Engineer: The target is a DUF5071 domain-containing protein from Flavobacteriaceae.

Target sequence: MKIDPKNLVPKNKEDSNFINNLKLKSISEIRDIIPQLLEWMQDMNWPQAPLIADYFSPHINEIQEELISILKSNDEIWKYWILHGLILHSEITPSQKILLEVKRVYLNASKQEKEEEVDVIAMEILEKYHIPF

Starting minibinder: MRREFMVRLIVEVPEEVERRASEGMSPREFAELLKLAVEEGLAYAEAGGKLYRIKSVDVKRKGDRYVIIVVSEEGKRFRRTFWADERVIPEFYR

Folding the sequences together gives this model.
């Protein structure tokens, strides 16, 4: 059955039905909407954010370029939730490219990244996976 | 899983204010209500089943979003993000 792309992304904070269609899709089938889905991970208190995190959790390395784009952005709160809500709690060891950005945040955090505690979460990720520094 | 991240921002206000605020407000209006409640020591963050009194509030506009950042008396930092055109119904202390 063909699924309308509009039914794969939340319409508003009261929409959780998108997940029933999304979980039937592979990463390759939804490549073009991954950035839109990640915009719903800006606050893990949003009902949609844990659902999307659970969907992406086994696939963090398949979407590494989209994640790295966020980690290189100027949106420190979004970086915080991507690290804390998705990467830290994934059962998948992050790729070397992801870990390079995590190390950058830990070692060379911007003023804003420190203020928002993004470097603290980066440290927790490095500790969880025993990444030498 | 969801509950380990849950942070509720709670205000204690007169019944009249609660009734009016329950109709919904913009994130900017909510941030102002929260700031006023903080000045009176009547704003709280609830996380992990524990209630923290908020001592300061910062609000950032990030494009089409508002981020509200609060710091408790213990120094704990909590954050909530809202779409700029979202209607917010505050949570009230009981």
């Amino acid at each position: 059955m063909k699924i309308d792309p509009k039914n794969l992304v939340p319409k508003n904070k009261e929409d959780s039905n998108f997940i029933n269609n999304l979980k039937l899709k592979s990463i390759s089938e939804i490549r073009d909407i991954i950035p839109q889905l990640l915009e719903w991970m800006q606050d893990m208190n949003w009902p949609q954010a844990p659902l999307i995190a659970d969907y992406f959790s086994p696939h963090i390395n398949e979407i590494q370029e989209e994640l790295i784009s966020i980690l290189k952005s100027n949106d420190e709160i979004w970086k915080y939730w991507i690290l804390h809500g998705l990467i830290l709690h994934s059962e998948i060891t992050p790729s070397q490219k992801i870990l390079l950005e995590v190390k950058r945040v830990y070692l060379n955090a911007s003023k804003q990244e420190k203020e928002e505690e993004v470097d603290v979460i980066a440290m927790e990720i490095l500790e969880k996976y025993h990444i030498p520094f | 899983m969801r509950r380990e991240f849950m942070v509720r921002l709670i205000v204690e206000v007169p019944e009249e204010v609660e009734r009016r605020a329950s109709e919904g407000m913009s994130p900017r209006e909510f941030a102002e209500l929260l700031k006023l409640a903080v000045e009176e020591g009547l704003a709280y963050a609830e996380a992990g089943g524990k209630l923290y009194r908020i001592k300061s509030v910062d609000v950032k506009r990030k494009g089409d979003r508002y981020v509200i950042i609060v710091v408790s008396e213990e120094g704990k930092r909590f954050r909530r993000t809202f779409w700029a055109d979202e209607r917010v119904i505050p949570e009230f202390y009981r």

Analyst: None of these binders has been made or tested; all structures and binding effects are predictions.

Engineer: The first mutant is R2Y/M6Q/R80V. Binder loop residues R2 and M6 rest on target P50 and graze N45, respectively. Binder R80, on a strand, contacts target N45 and pairs with D43, but sits near the positive K13. Is binding up, down or flat?

Analyst: Up, as predicted, so this becomes the parent sequence. Y2 lies against target M44, P50 and A53 and hydrogen-bonds to D54, while Q6 and V80 make only glancing contact. Broader packing and less charge repulsion may both help, but their effects can't be separated.

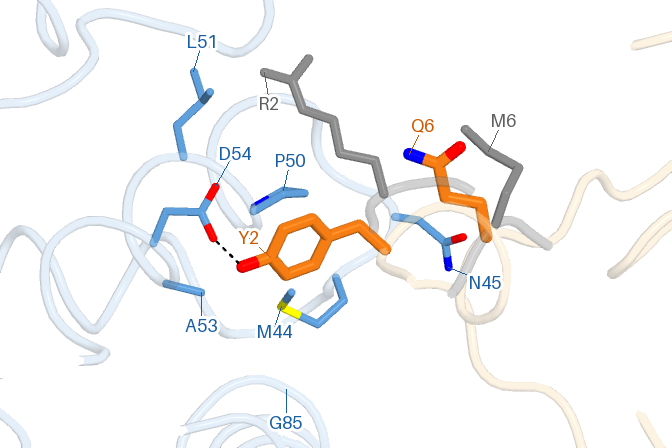
R2Y and M6Q near target M44, N45, P50 and D54, with old side chains gray, new ones orange and target residues blue. Each close-up shows one of several predicted models, with close polar atoms joined by dashes; some don't hold up in repeat predictions, and the text doesn't count them.

Engineer: Binder W83, on a strand, nestles against target K13, W40 and W46. Is W83E harmful or helpful?

Analyst: Very harmful, the prediction suggests. E83 only brushes target K13. A small, charged side chain probably cannot replace a broad ring against two tryptophans.

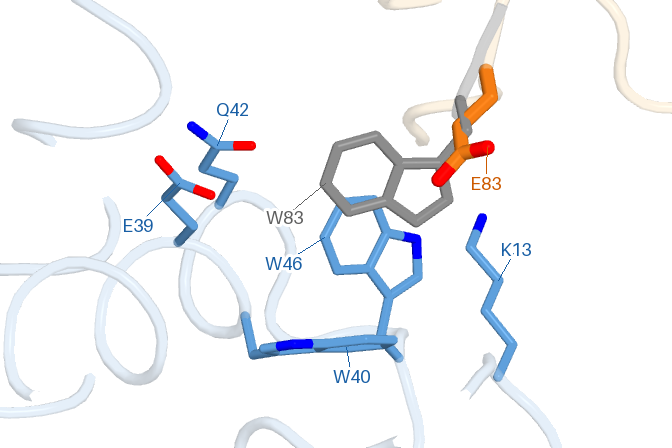
W83E beside target K13, W40 and W46.

Engineer: Binder Q6 grazes target M44 and N45. On a binder strand, K60 forms salt bridges with target E76, E115 and E116, and K62 with E76. What happens with Q6M/K60R/K62M?

Analyst: Predicted binding decreases sharply, and no reliable pose emerges. Disturbing the lysines that face this acidic patch is a plausible cause, though no edit is isolated.

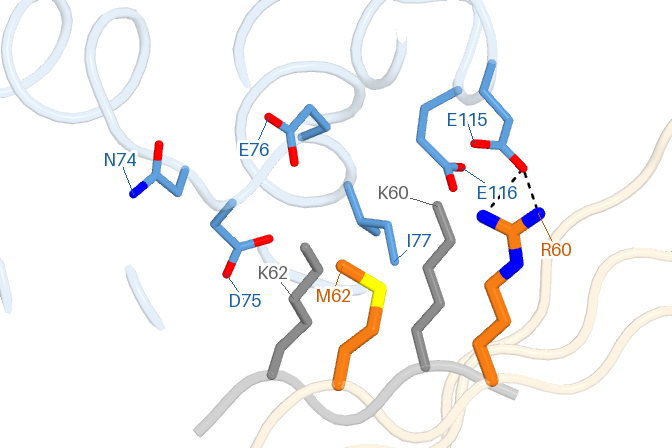
K60R and K62M near target E76, E115 and E116.

Engineer: K60I/W83F changes that same binder K60 and the tryptophan lying on target W40 and W46. Should it bind worse than the parent sequence?

Analyst: Yes, far worse in the model. F83 keeps the tryptophan's partners, but I60 has no stable contact, and binder Y2 loses its bond to target D54. I suspect the missing salt bridges, although the smaller ring could also cost something.

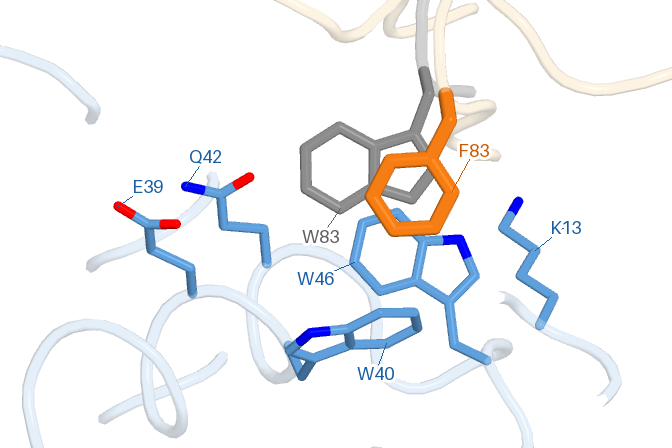
W83F beside target K13, W40 and W46.

Engineer: Binder loop residue E86 lies against target K13 and forms a salt bridge with it. Would E86M be worth keeping?

Analyst: No, computed binding declines steeply. M86 makes no lasting contact, and binder D85 pairs with target K13 instead. That replacement seems insufficient, perhaps because a polar side chain at 86 needs to stay against the lysine.

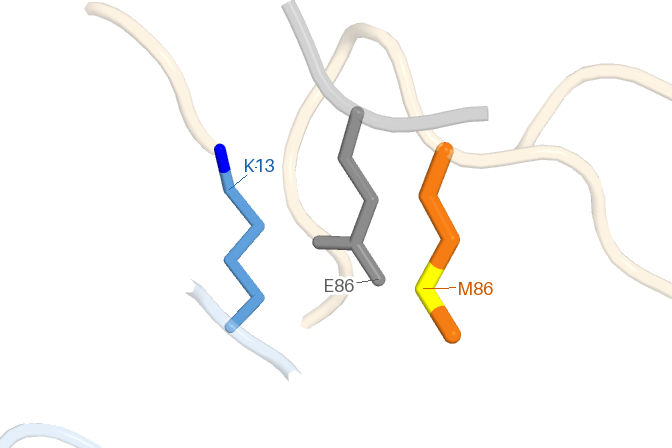
E86M beside target K13.

Engineer: Binder loop residue F5 touches target M44, W81, H84, G85 and H89, while strand residue F82 skims target K13. Would F5E/F82Y be preferred over the parent sequence?

Analyst: No, the parent sequence is expected to bind better. E5 merely grazes target N45, Y82 still skims K13, and binder Y2 loses much of its hold. A charge at position 5 probably suits this largely uncharged surface poorly, though F82Y may contribute.

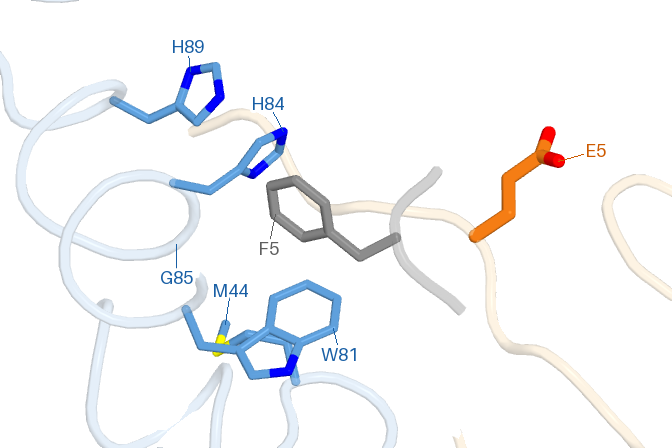
F5E near target M44, W81, H84 and H89.

Engineer: Back to binder E86, the partner of target K13. Up, down or flat after E86Q?

Analyst: Flat, by prediction, so the parent sequence stays. Q86 loses the salt bridge but still leans on target K13, and binder D85 again supplies a charge partner. Set beside methionine, this suggests that keeping the contact matters more than the charge at 86.

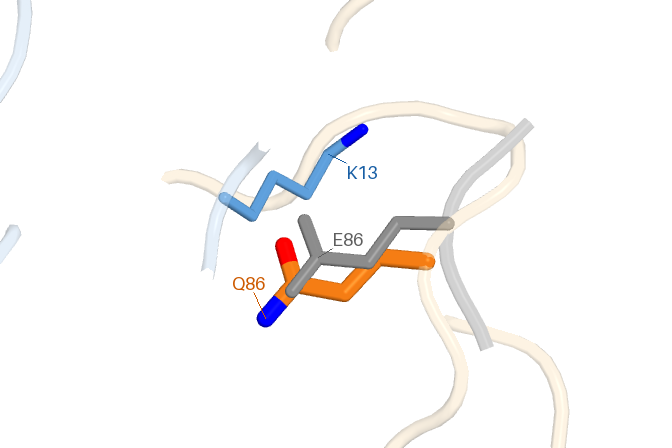
E86Q beside target K13.

Engineer: Binder strand residue R79 hydrogen-bonds to target Y80 and pairs with E116 and E117. Binder T81 makes backbone hydrogen bonds to target K13, D43 and W46, and Q6 has only light contact. Is Q6L/R79E/T81K harmful or helpful?

Analyst: Severely harmful, apparently, as no dependable complex is predicted. E79 would face like charges, and K81 might crowd a close backbone contact. Either could be responsible.

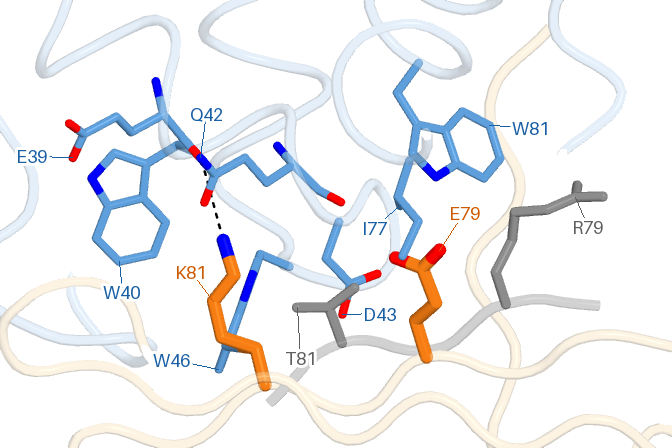
R79E and T81K near target D43, W46, I77 and W81.

Engineer: Binder M1 touches target H89, Y2 spans target M44, P50, A53 and D54, and Q6 grazes target M44 and N45. What does M1L/Y2V/Q6Y do?

Analyst: Modelled binding decreases greatly. Y6 settles against target N45, but neither L1 nor V2 holds a contact. Valine lacks tyrosine's reach and hydroxyl, which may explain part of the combined loss.

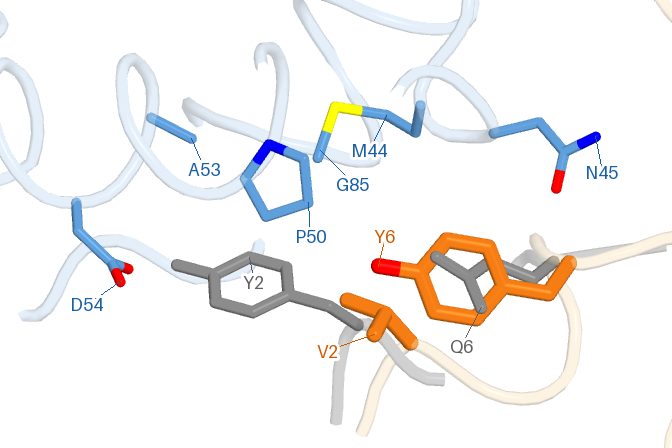
Y2V and Q6Y near target M44, N45, P50 and D54.

Engineer: Binder R65, on a strand, hydrogen-bonds to target Q42 and pairs with D75, while binder R79 engages target Y80, E116 and E117. Should R65M/R79K bind worse?

Analyst: Yes, it is predicted to be much worse, with no trustworthy pose. Methionine removes a charge, and lysine offers fewer hydrogen-bonding options than arginine. Both are plausible costs.

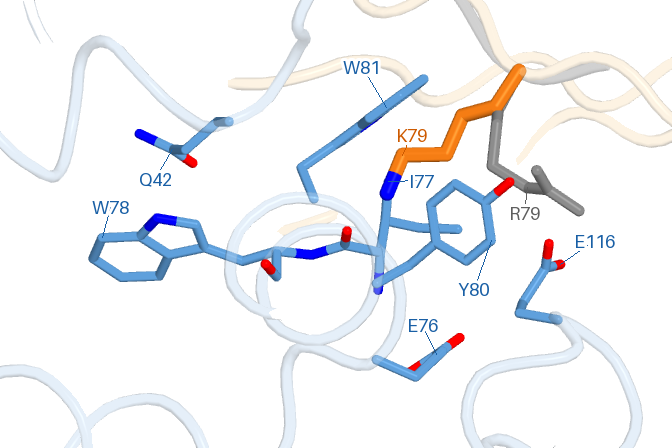
R79K, with the mutant laid onto the earlier design's pose, near target Y80, W81 and E116.

Engineer: R65L/T81G alters the binder's link to target Q42 and D75, plus the threonine resting on target D43 and W46. Is it worth adopting?

Analyst: No, expected binding falls a long way, and the binder's placement becomes uncertain. Leucine cannot make arginine's polar contacts, which may be the trouble, but this pair alone cannot assign blame.

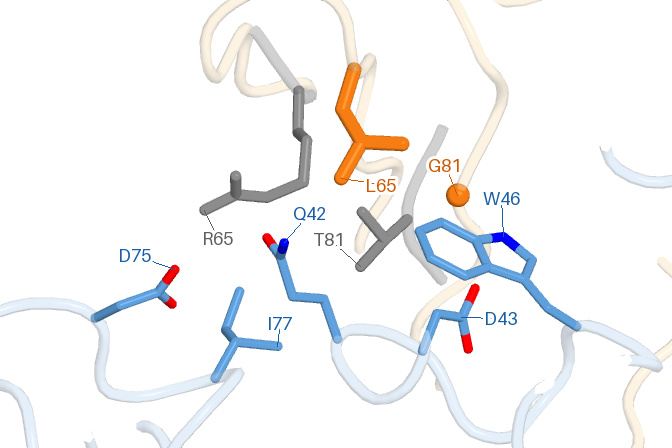
T81G and R65L near target Q42, D43, W46 and D75.

Engineer: R79A alone shortens the side chain that reaches target Y80, E116 and E117. Would it be preferred?

Analyst: No, the parent sequence binds far better in the prediction. A79 retains only the backbone hydrogen bond to target N45, and binder Y2 and F5 lose contacts too. The arginine appears to anchor the binder at the acidic patch.

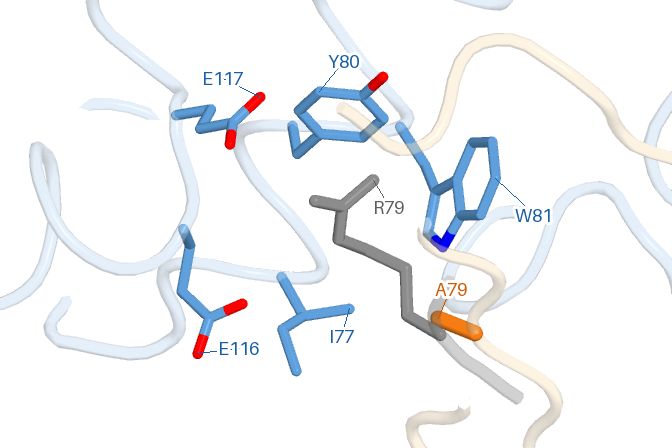
R79A near target Y80, E116 and E117.

Engineer: R65E reverses the charge on the binder residue that meets target Q42 and D75. Up, down or flat?

Analyst: Far down, as computed, with no convincing bound arrangement. Glutamate would probably repel target D75. This fits both earlier mutants that lacked the arginine.

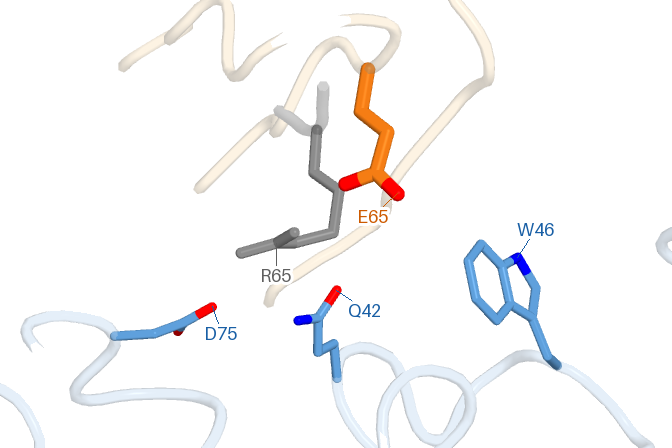
R65E near target Q42, W46 and D75.

Engineer: Binder F82 makes only slight contact with target K13. Is F82D harmful or helpful?

Analyst: Very harmful in the model, which cannot place the binder reliably. The contacts don't explain this. Aspartate might destabilize the strand carrying binder R79 and W83.

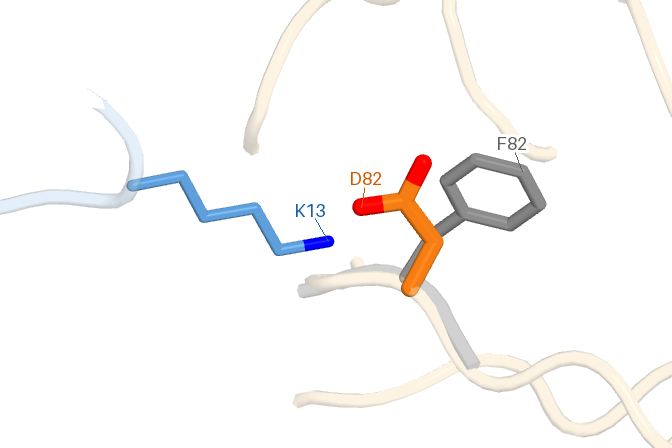
F82D, with the mutant laid onto the earlier design's pose, near target K13.

Engineer: Suppose F5L replaces the binder ring lying across target M44, W81, H84, G85 and H89. What happens to binding?

Analyst: Predicted binding increases, and this mutant becomes the parent sequence. L5 rests only on target H84, so the contacts don't account for the gain. Leucine stays hydrophobic, unlike glutamate, and may fit more easily than the ring.

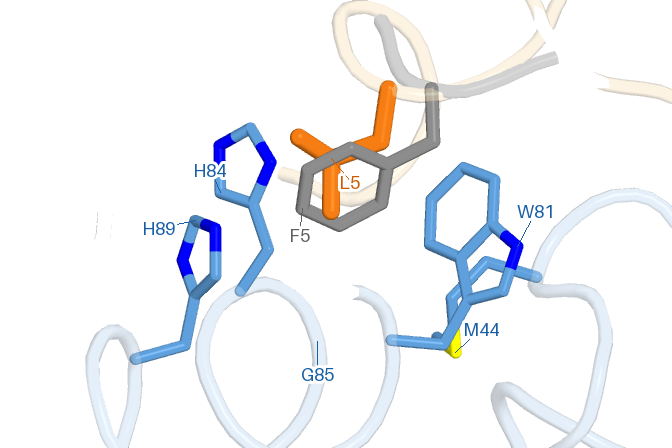
F5L near target M44, W81, H84 and H89.

Engineer: Binder I89 sits in a loop with no consistent target contact. Should I89V bind worse?

Analyst: No, it is predicted to be about the same, and isn't carried forward. V89 doesn't engage the target either, so trimming it presumably changes little.

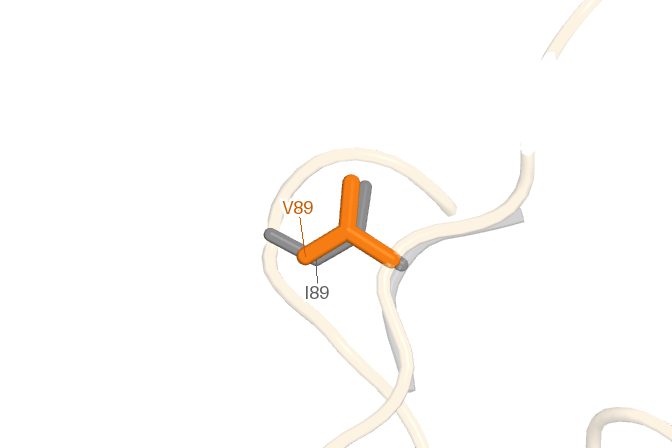
I89V, with no target residue close enough to draw.

Engineer: Binder T81 rests on target D43 and W46 and makes backbone hydrogen bonds to them and K13. Binder Y93, on another strand, has no stable contact. Would T81G/Y93R be worth keeping?

Analyst: Yes, modelled binding improves, and both edits join the parent sequence. G81 keeps the backbone bonds, while R93 makes no lasting contact. Binder R65 now lies against target W46, and binder K62 against target D75. Glycine may allow a closer fit, and arginine may complement the target's acidic surface from a distance, so neither gets sole credit. This also points to R65L as the likelier problem in R65L/T81G.

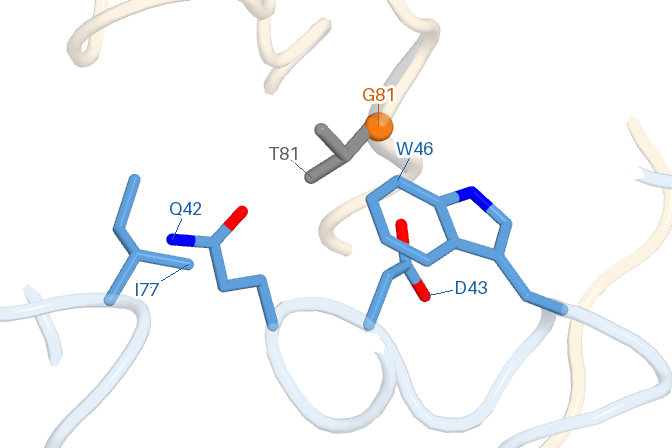
T81G near target Q42, D43, W46 and I77.

Engineer: Which design is best overall?

Analyst: The one carrying R2Y/F5L/M6Q/R80V/T81G/Y93R. It is predicted to bind far better than the start, with a confidently modelled interface.

Final sequence: MYRELQVRLIVEVPEEVERRASEGMSPREFAELLKLAVEEGLAYAEAGGKLYRIKSVDVKRKGDRYVIIVVSEEGKRFRVGFWADERVIPEFRR

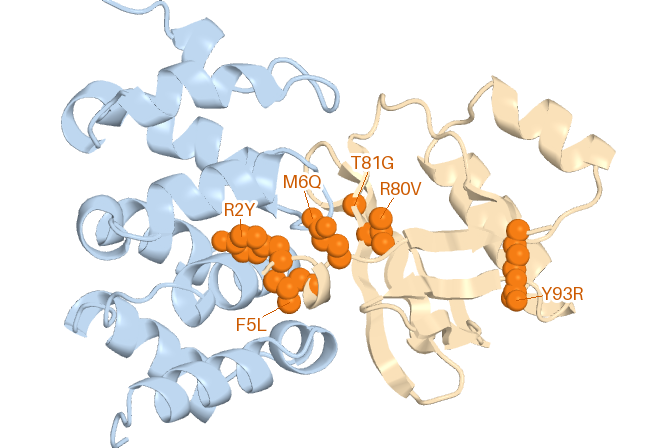
The whole final complex, with the target pale blue, the binder pale orange and side chains that differ from the start as orange spheres.

Engineer: What does this target want from a binder?

Analyst: The predictions favor positive side chains facing its acidic residues. The clearest cases are binder R65 at target D75 and binder R79 at target E116 and E117. Binder K60 and K62 appear to help around target E76, though they change only alongside other edits.

They also favor an aromatic ring at binder 83 against target W40 and W46, leucine at 5 beside target H84, and glutamate or glutamine at 86 against target K13. Combined edits support tyrosine at binder 2, reaching target P50 and D54, and a small residue at 81 that preserves the backbone hydrogen bonds.

They argue against acidic residues at binder 5, 65, 79 or 83, against shortening R79, and against methionine at 86. Aspartate at 82 is also disfavored, even though that position hardly meets the target.